Client: What surface does this minibinder cover on its target, the TerB family tellurite resistance protein from Aquabacterium?

Target: MTDTNKLNLSTEQVQALVAAMLSVARIDGVHPAEEALIASFHQEQAGSPAADLNALLPLVEGEQPLAKLAADQDFAETLVRLCVMTGYADGHLSEPEWSHIQALAQRSQVSSERAQEIRTEVKDLLVASLSHLPDPESVANVAKTL

Starting binder: SLEEEFEELKEEFRKELRNEDLDSDEARDLYKEFIKEMEDIAEEAIKDSKDGEDIKDIFEYFAREILSLNIDYFMFIFVKDRKNQ

Predicted structure:
């Protein structure tokens, strides 16, 4: 059906997003929470379980494979956002994970300023929801690690 | 259990997002409703907890589940904005 005018994420786009998320999760060793988040994302976007998501890693590890996809700025920012969310899946975005995300952003033509804004947006989302929960000591402790 | 409640809520949200007639404003309102429900579930679990260690675990799990719900919502908006109708 046209026909190419129906706009969904392409298979290549979904695979690049999953590969980027997985590359972040692997920095400190893949935590079960990160694995669950990535698997759920792939299932929802691709419509099937993945047999071997590690096979996708070359899409983000090779010489500028992201440069073609990054021509779509909204896609590039989405890639950075999903990477930040993956890093936060266990409650803390580590310095090595953040450094890796910043390198991906640069390769995807997302400015360092914009990548920081995206990180702040994800942090603010978490803080807003955490702040509605009782036990202000626990809220403060979790917020400090964001 | 807390896990079962969150999984049921996430699956319900995903079913709502599959409605082809849903617009971005409606999706935002649904997202806010489902976030509030997750907060209510976590709050109840915290009130039922008898141990400070359980509360820390509830907060960490809640944070992860909020991220998961936001990803589903964000991708809906991203794809919706790109569809040509």
């Amino acid at each position: 059906m046209t026909d190419t005018n129906k706009l969904n994420l392409s298979t290549e786009q979904v695979q690049a997003l999953v590969a980027a998320m997985l590359s972040v999760a692997r920095i400190d060793g893949v935590h079960p929470a990160e694995e669950a988040l990535i698997a759920s994302f792939h299932q929802e976007q691709a419509g099937s379980p993945a047999a071997d998501l590690n096979a996708l890693l070359p899409l983000v590890e090779g010489e500028q494979p992201l440069a073609k996809l990054a021509a779509d700025q909204d896609f590039a920012e989405t890639l950075v956002r999903l990477c930040v969310m993956t890093g936060y899946a266990d409650g803390h975005l580590s310095e090595p994970e953040w450094s890796h995300i910043q390198a991906l952003a640069q390769r995807s033509q997302v400015s360092s300023e914009r990548a920081q804004e995206i990180r702040t947006e994800v942090k603010d989302l978490l803080v807003a929801s955490l702040s509605h929960l009782p036990d202000p000591e626990s809220v403060a402790n979790v917020a400090k690690t964001l | 259990s807390l896990e079962e409640e969150f999984e049921e809520l996430k699956e319900e949200f995903r079913k709502e997002l599959r409605n082809e007639d849903l617009d971005s404003d409606e999706a935002r309102d649904l997202y806010k409703e489902f976030i509030k429900e997750m907060e209510d579930i976590a709050e109840e679990a915290i009130k039922d907890s008898k141990d400070g260690e359980d509360i820390k675990d509830i907060f960490e799990y809640f944070a992860r589940e909020i991220l998961s719900l936001n990803i589903d919502y964000f991708m809906f908006i991203f794809v919706k904005d790109r569809k040509n109708q």

Consultant: A largely hydrophobic stretch of helices and loops. The binder's third helix lies along it, while the other two reach its edges. All structures and outcomes here are computed, so experiments might tell a different story.

Client: The first round changes the binder's glutamate 39 to alanine and arginine 64 to tryptophan. Glu39 hydrogen-bonds to target His132, and Arg64 rests against target Ala33. What happens?

Consultant: The pair is predicted to be strongly deleterious, so the starting design remains the parent, the best so far. Trp64 spreads over target Ala33, Ala36, Leu37 and Ala89, while Ala39 touches His132 without the hydrogen bond. Either the added bulk or the lost bond could be responsible.

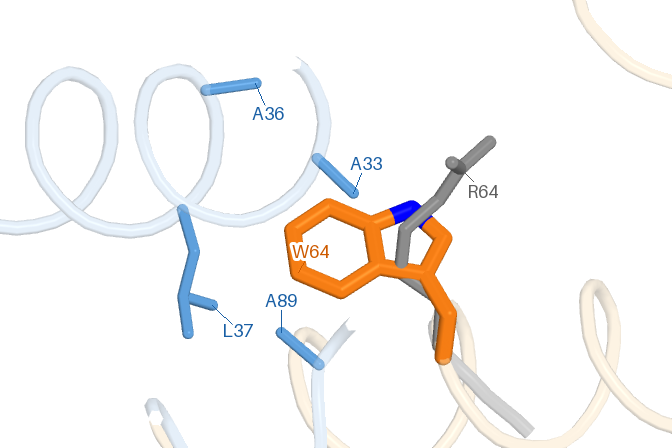
Arginine 64 to tryptophan near target Ala33, Ala36, Leu37 and Ala89, with the old side chain gray, the new orange and target residues blue. Only one of the repeated predictions is pictured each time, with dashes for its possible hydrogen bonds; the discussion ignores those that don't recur across predictions.

Client: What about asparagine 70 to tyrosine? Asn70 lies against target Met85 and Leu125.

Consultant: That is predicted to be neutral and is not kept. The ring meets the same two residues, so its size apparently adds little.

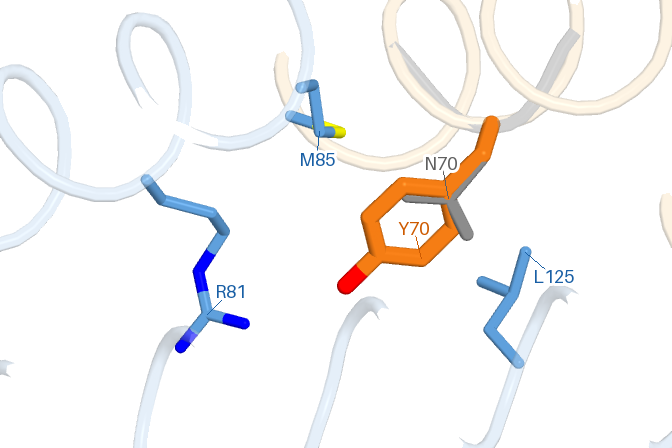
Asparagine 70 to tyrosine, beside target Arg81, Met85 and Leu125.

Client: And alanine 42 to glutamate with phenylalanine 59 to leucine? Ala42, in the second helix, touches target Leu133. Phe59, in the third, covers target Leu130, Leu133, Ser138, Val139 and Val142.

Consultant: This design is predicted to bind worse, and the parent stays. The binder sits differently, with Glu42 against target Pro134 and Leu59 against target Asp135. A charge beside a hydrophobic patch may be unwelcome, but neither mutation is tested alone.

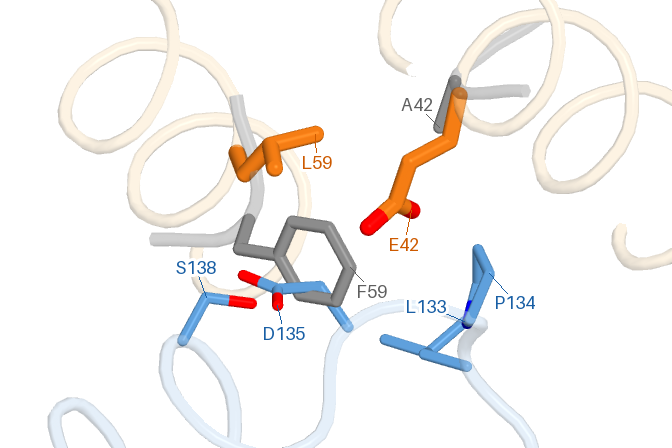
Phenylalanine 59 to leucine and alanine 42 to glutamate near target Leu133, Pro134 and Asp135, with the parent overlaid on the new pose.

Client: Suppose we change phenylalanine 59 to isoleucine, on that same patch, and asparagine 70 to glutamine, beside target Met85 and Leu125?

Consultant: Together they are predicted to be neutral, so the parent is unchanged. Ile59 retains all the phenylalanine's partners, while Gln70 only grazes the target.

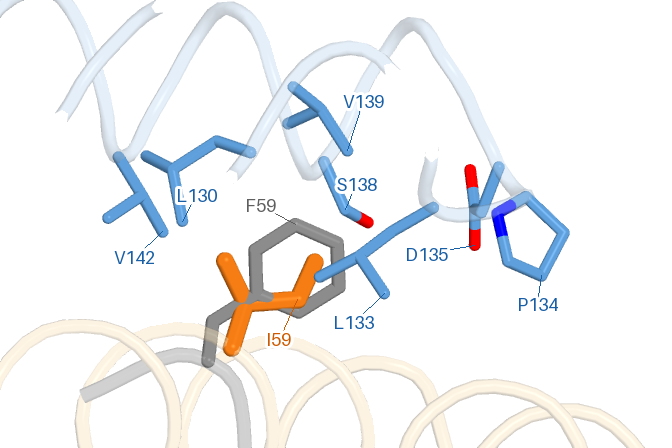
Phenylalanine 59 to isoleucine, among target Leu130, Leu133, Ser138, Val139 and Val142.

Client: How about arginine 64 to lysine with arginine 82 to methionine? Arg64 touches target Ala33, and Arg82, near the binder's end, forms a salt bridge with target Asp72.

Consultant: The result is a far poorer predicted binder and is dropped. The binding arrangement shifts, putting Lys64 on target Val142 and Met82 on target Leu7 and Thr78. The salt bridge may help position the helix, though its loss cannot be separated from the change at 64.

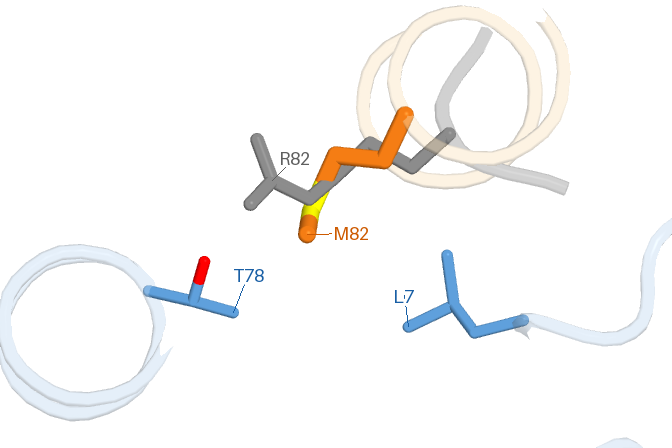
Arginine 82 to methionine near target Leu7 and Thr78, with the parent overlaid on the new pose.

Client: What does phenylalanine 59 to isoleucine do alone, on the target patch from Leu130 to Val142?

Consultant: It is predicted to be beneficial, and this design becomes the parent. Ile59 keeps the same partners. Binder Glu60 and Val79 gain target Val142 and Leu7 respectively, while binder Ala42 and Arg64 lose their contacts. The compact, branched side chain may let the helix settle better, and Gln70 probably offset that benefit earlier.

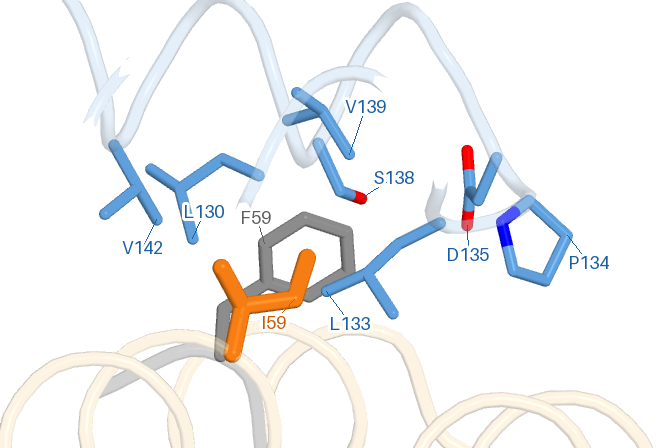
Phenylalanine 59 to isoleucine, facing target Leu130, Leu133, Ser138, Val139 and Val142.

Client: Next is lysine 56 to glutamate. Lys56, early in the third helix, only brushes target Val142.

Consultant: The mutation is predicted to be neutral and is left out. Glu56 meets target Ser138 and Val142 and hydrogen-bonds to Asn141, but binder Glu39 loses its bond to target His132. These changes may cancel.

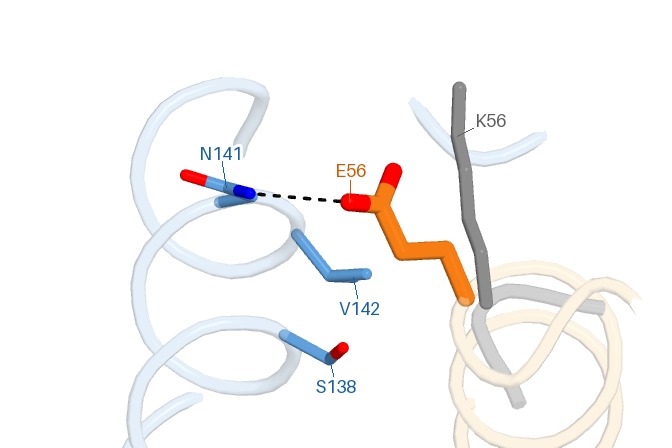
Lysine 56 to glutamate, beside target Ser138, Asn141 and Val142.

Client: And glutamate 20 to proline with serine 68 to glutamate? Glu20 sits in a loop without lasting target contact, and Ser68 just reaches target Leu37.

Consultant: The predicted effect is neutral, and neither is kept. Pro20 makes no stable contact and Glu68 only skims target Leu37 and Ser40, so both seem peripheral.

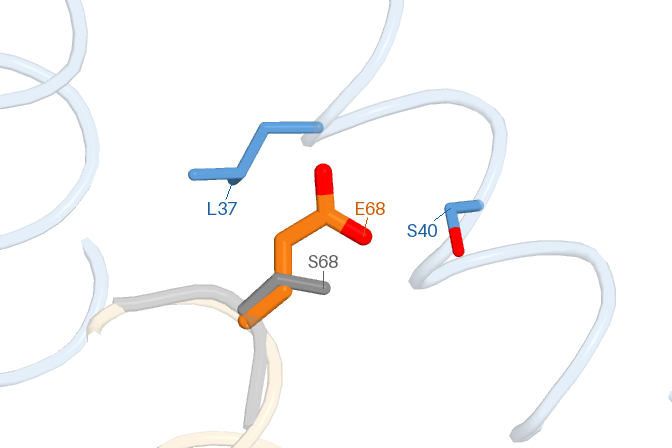
Serine 68 to glutamate, near target Leu37 and Ser40.

Client: What about lysine 56 to alanine, given the lysine's faint contact with target Val142?

Consultant: It is predicted to be neutral, and the parent stands. Alanine touches Val142 just as lightly, suggesting that the lysine's length and charge contribute little.

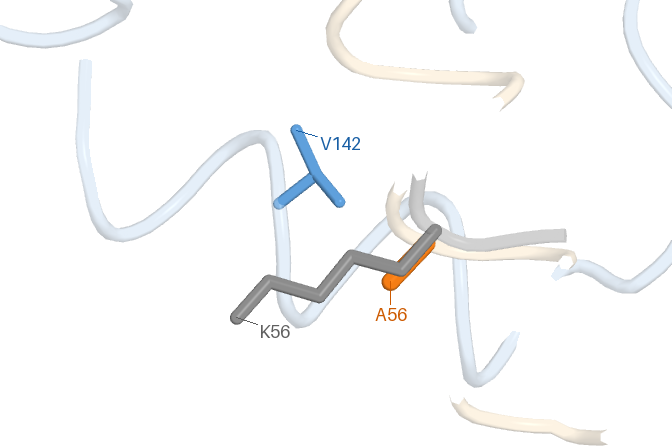
Lysine 56 to alanine, next to target Val142.

Client: Then phenylalanine 62 to histidine? That ring rests on target Ser129, Leu130 and Leu133.

Consultant: This variant is predicted to bind about as well and is not adopted. His62 holds Ser129 and Leu133 but loses Leu130. A smaller, more polar ring apparently covers enough of this surface.

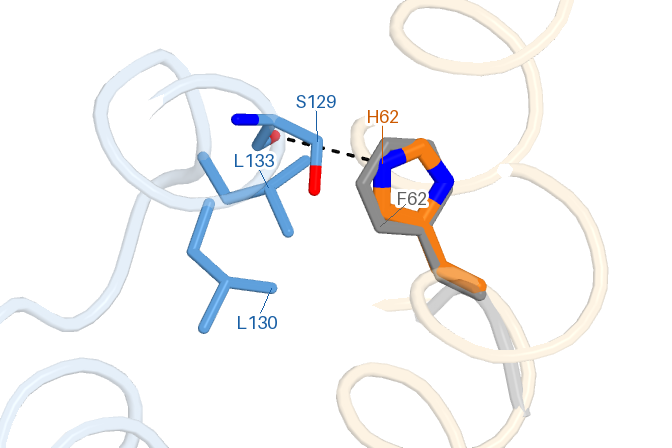
Phenylalanine 62 to histidine, against target Ser129, Leu130 and Leu133.

Client: The next round pairs glutamate 39 to lysine with isoleucine 71 to tyrosine. Glu39 bonds to target His132, and Ile71 sits among target Leu37, Phe41, Leu82 and Met85.

Consultant: The combination is predicted to be deleterious and is discarded. Lys39 trades His132 for hydrogen bonds to the target backbone at Ser129 and Ser131, and Tyr71 additionally reaches target Met21. Burying a hydroxyl in a hydrophobic pocket could be costly, as could the charge reversal.

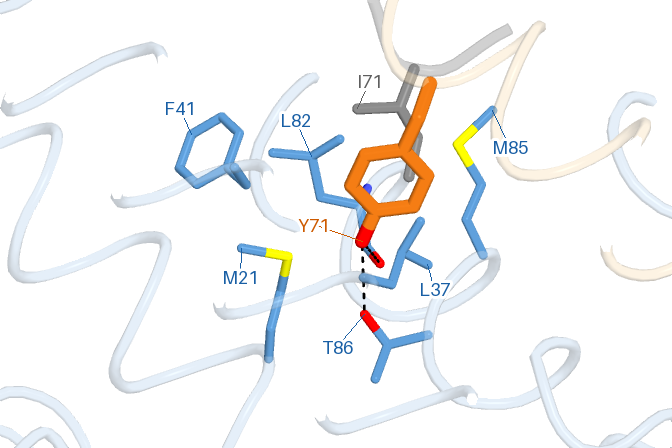
Isoleucine 71 to tyrosine, among target Met21, Leu37, Phe41, Leu82 and Met85.

Client: What of alanine 63 to isoleucine with phenylalanine 78 to tyrosine? Ala63 scarcely reaches target Leu126 and Leu130, while Phe78 lies on target Leu9, Asp74 and Phe75.

Consultant: This design is predicted to bind better and becomes the parent. Ile63 nestles against both leucines and target Gly91, while Tyr78 keeps the old ring's partners. Binder Glu39 gains a hydrogen bond to target Ser129, and binder Ile59 gives up target Leu130 and Leu133. Filling a hydrophobic gap at 63 is a plausible reason, but the credit belongs to the pair.

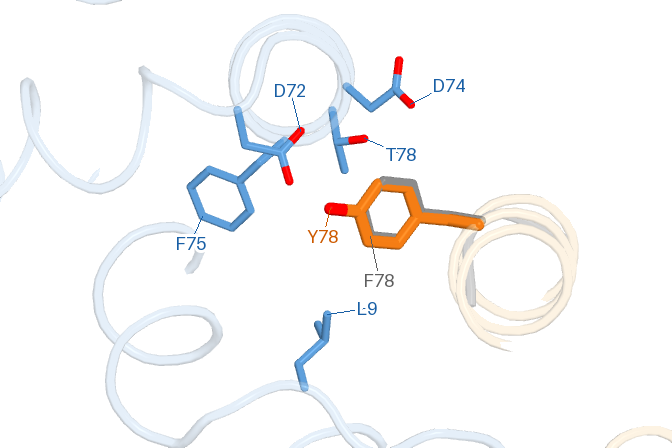
Phenylalanine 78 to tyrosine, near target Leu9, Asp74 and Phe75.

Client: And phenylalanine 74 to threonine? Phe74 leans on target Thr78 and Arg81.

Consultant: That is predicted to be neutral and is not retained. Thr74 hydrogen-bonds to Arg81, and binder Met75 gains target Leu17 and Leu82, perhaps compensating for the missing ring.

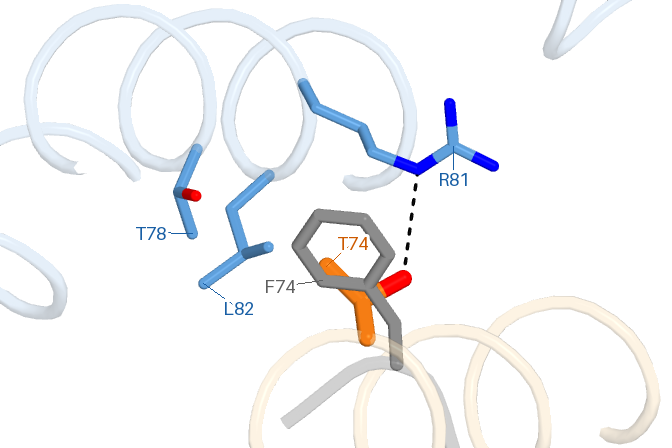
Phenylalanine 74 to threonine, beside target Thr78, Arg81 and Leu82.

Client: How does isoleucine 71 to methionine fare, in the pocket of target Leu37, Phe41, Leu82 and Met85?

Consultant: It gives a comparable predicted binder, so Ile71 stays. Methionine keeps those partners and adds target Met21. The pocket seems to accept a flexible hydrophobic chain without rewarding its reach.

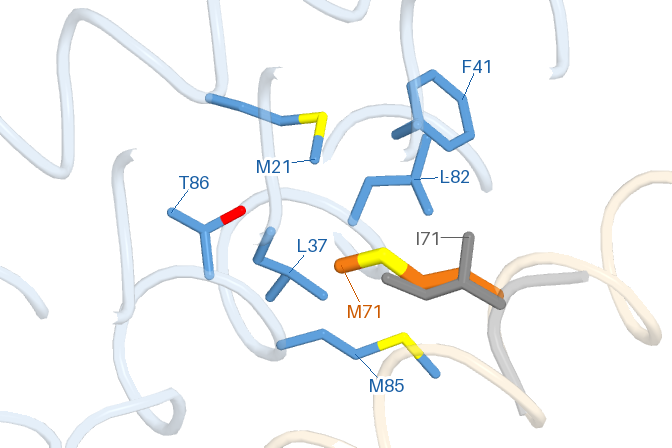
Isoleucine 71 to methionine, among target Met21, Leu37, Phe41, Leu82 and Met85.

Client: What does lysine 56 to glutamate do in the current parent, where Lys56 still grazes target Val142?

Consultant: Again it is predicted to be neutral and is set aside. Glu56 contacts target Ser138 and Val142 and bonds to Asn141. Such a bond may do little more than replace one with water.

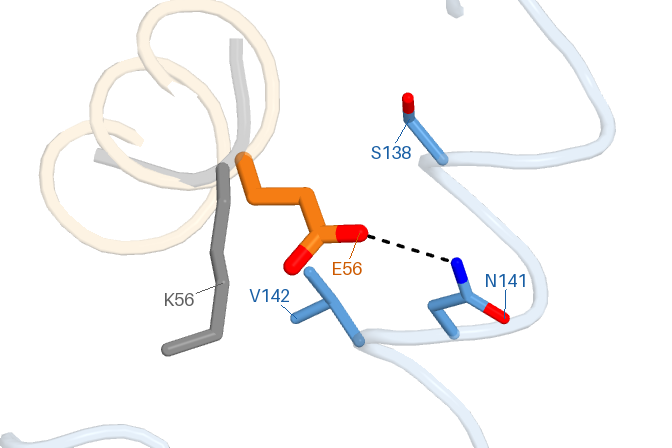
Lysine 56 to glutamate, near target Ser138, Asn141 and Val142.

Client: And glutamate 43 to arginine? Glu43, in the second helix, touches target Pro134.

Consultant: Predicted binding is about the same, and the parent stays. Arg43 keeps Pro134 and hydrogen-bonds to the backbone of target His132. This edge appears to tolerate either charge.

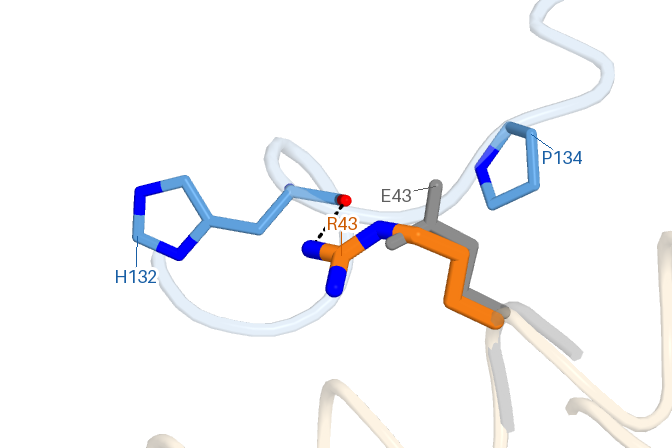
Glutamate 43 to arginine, beside target His132 and Pro134.

Client: What about glutamate 20 to proline alone? In this parent, Glu20 brushes target Thr2, Asp3 and Asn5.

Consultant: It is predicted to be neutral and is not kept. Pro20 has no persistent partner, so those glancing contacts probably matter little.

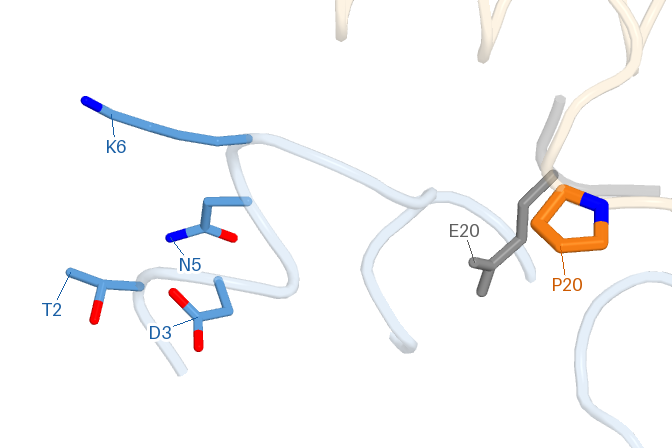
Glutamate 20 to proline, with target Thr2, Asp3, Asn5 and Lys6.

Client: Which design is best overall?

Consultant: The one combining phenylalanine 59 to isoleucine, alanine 63 to isoleucine and phenylalanine 78 to tyrosine. It is predicted to bind better than the start, and its interface is modelled with confidence.

Final binder: SLEEEFEELKEEFRKELRNEDLDSDEARDLYKEFIKEMEDIAEEAIKDSKDGEDIKDIIEYFIREILSLNIDYFMFIYVKDRKNQ

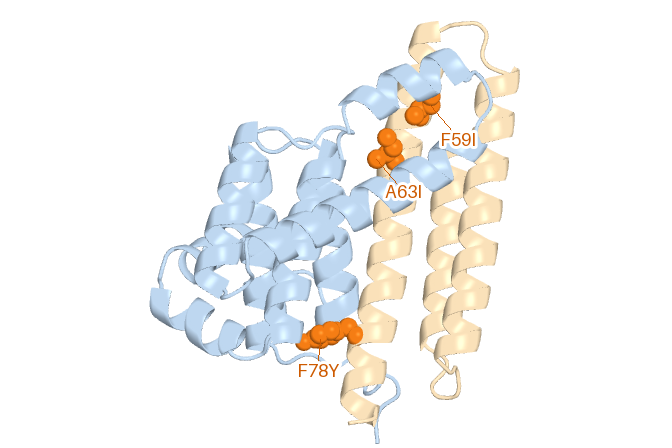
The whole final complex, with the target pale blue, the binder pale orange and the mutated side chains as orange spheres.

Client: So what does this target want from a binder?

Consultant: The predictions favor a long hydrophobic face on the third helix. That means branched aliphatic side chains at 59, against target Val139 and Val142, and at 63, against target Leu126 and Leu130, the latter supported only together with tyrosine at 78. Binder Leu67, isoleucine or methionine at 71, and Met75 cover the region around target Met85 and Phe41, with a ring at 62 over target Leu133.

Around that face, the favored design keeps salt bridges from binder Arg14 and Arg18 to target Glu44 and from binder Arg82 to target Asp72, plus the hydrogen bond from binder Glu39 to target Ser129. Extra hydrogen bonds at binder positions 43, 56 and 74 bring no predicted gain. Be wary of replacing binder Glu39, Arg64 or Arg82, or introducing Glu42, Leu59 or Tyr71, remembering that each warning comes from paired mutations.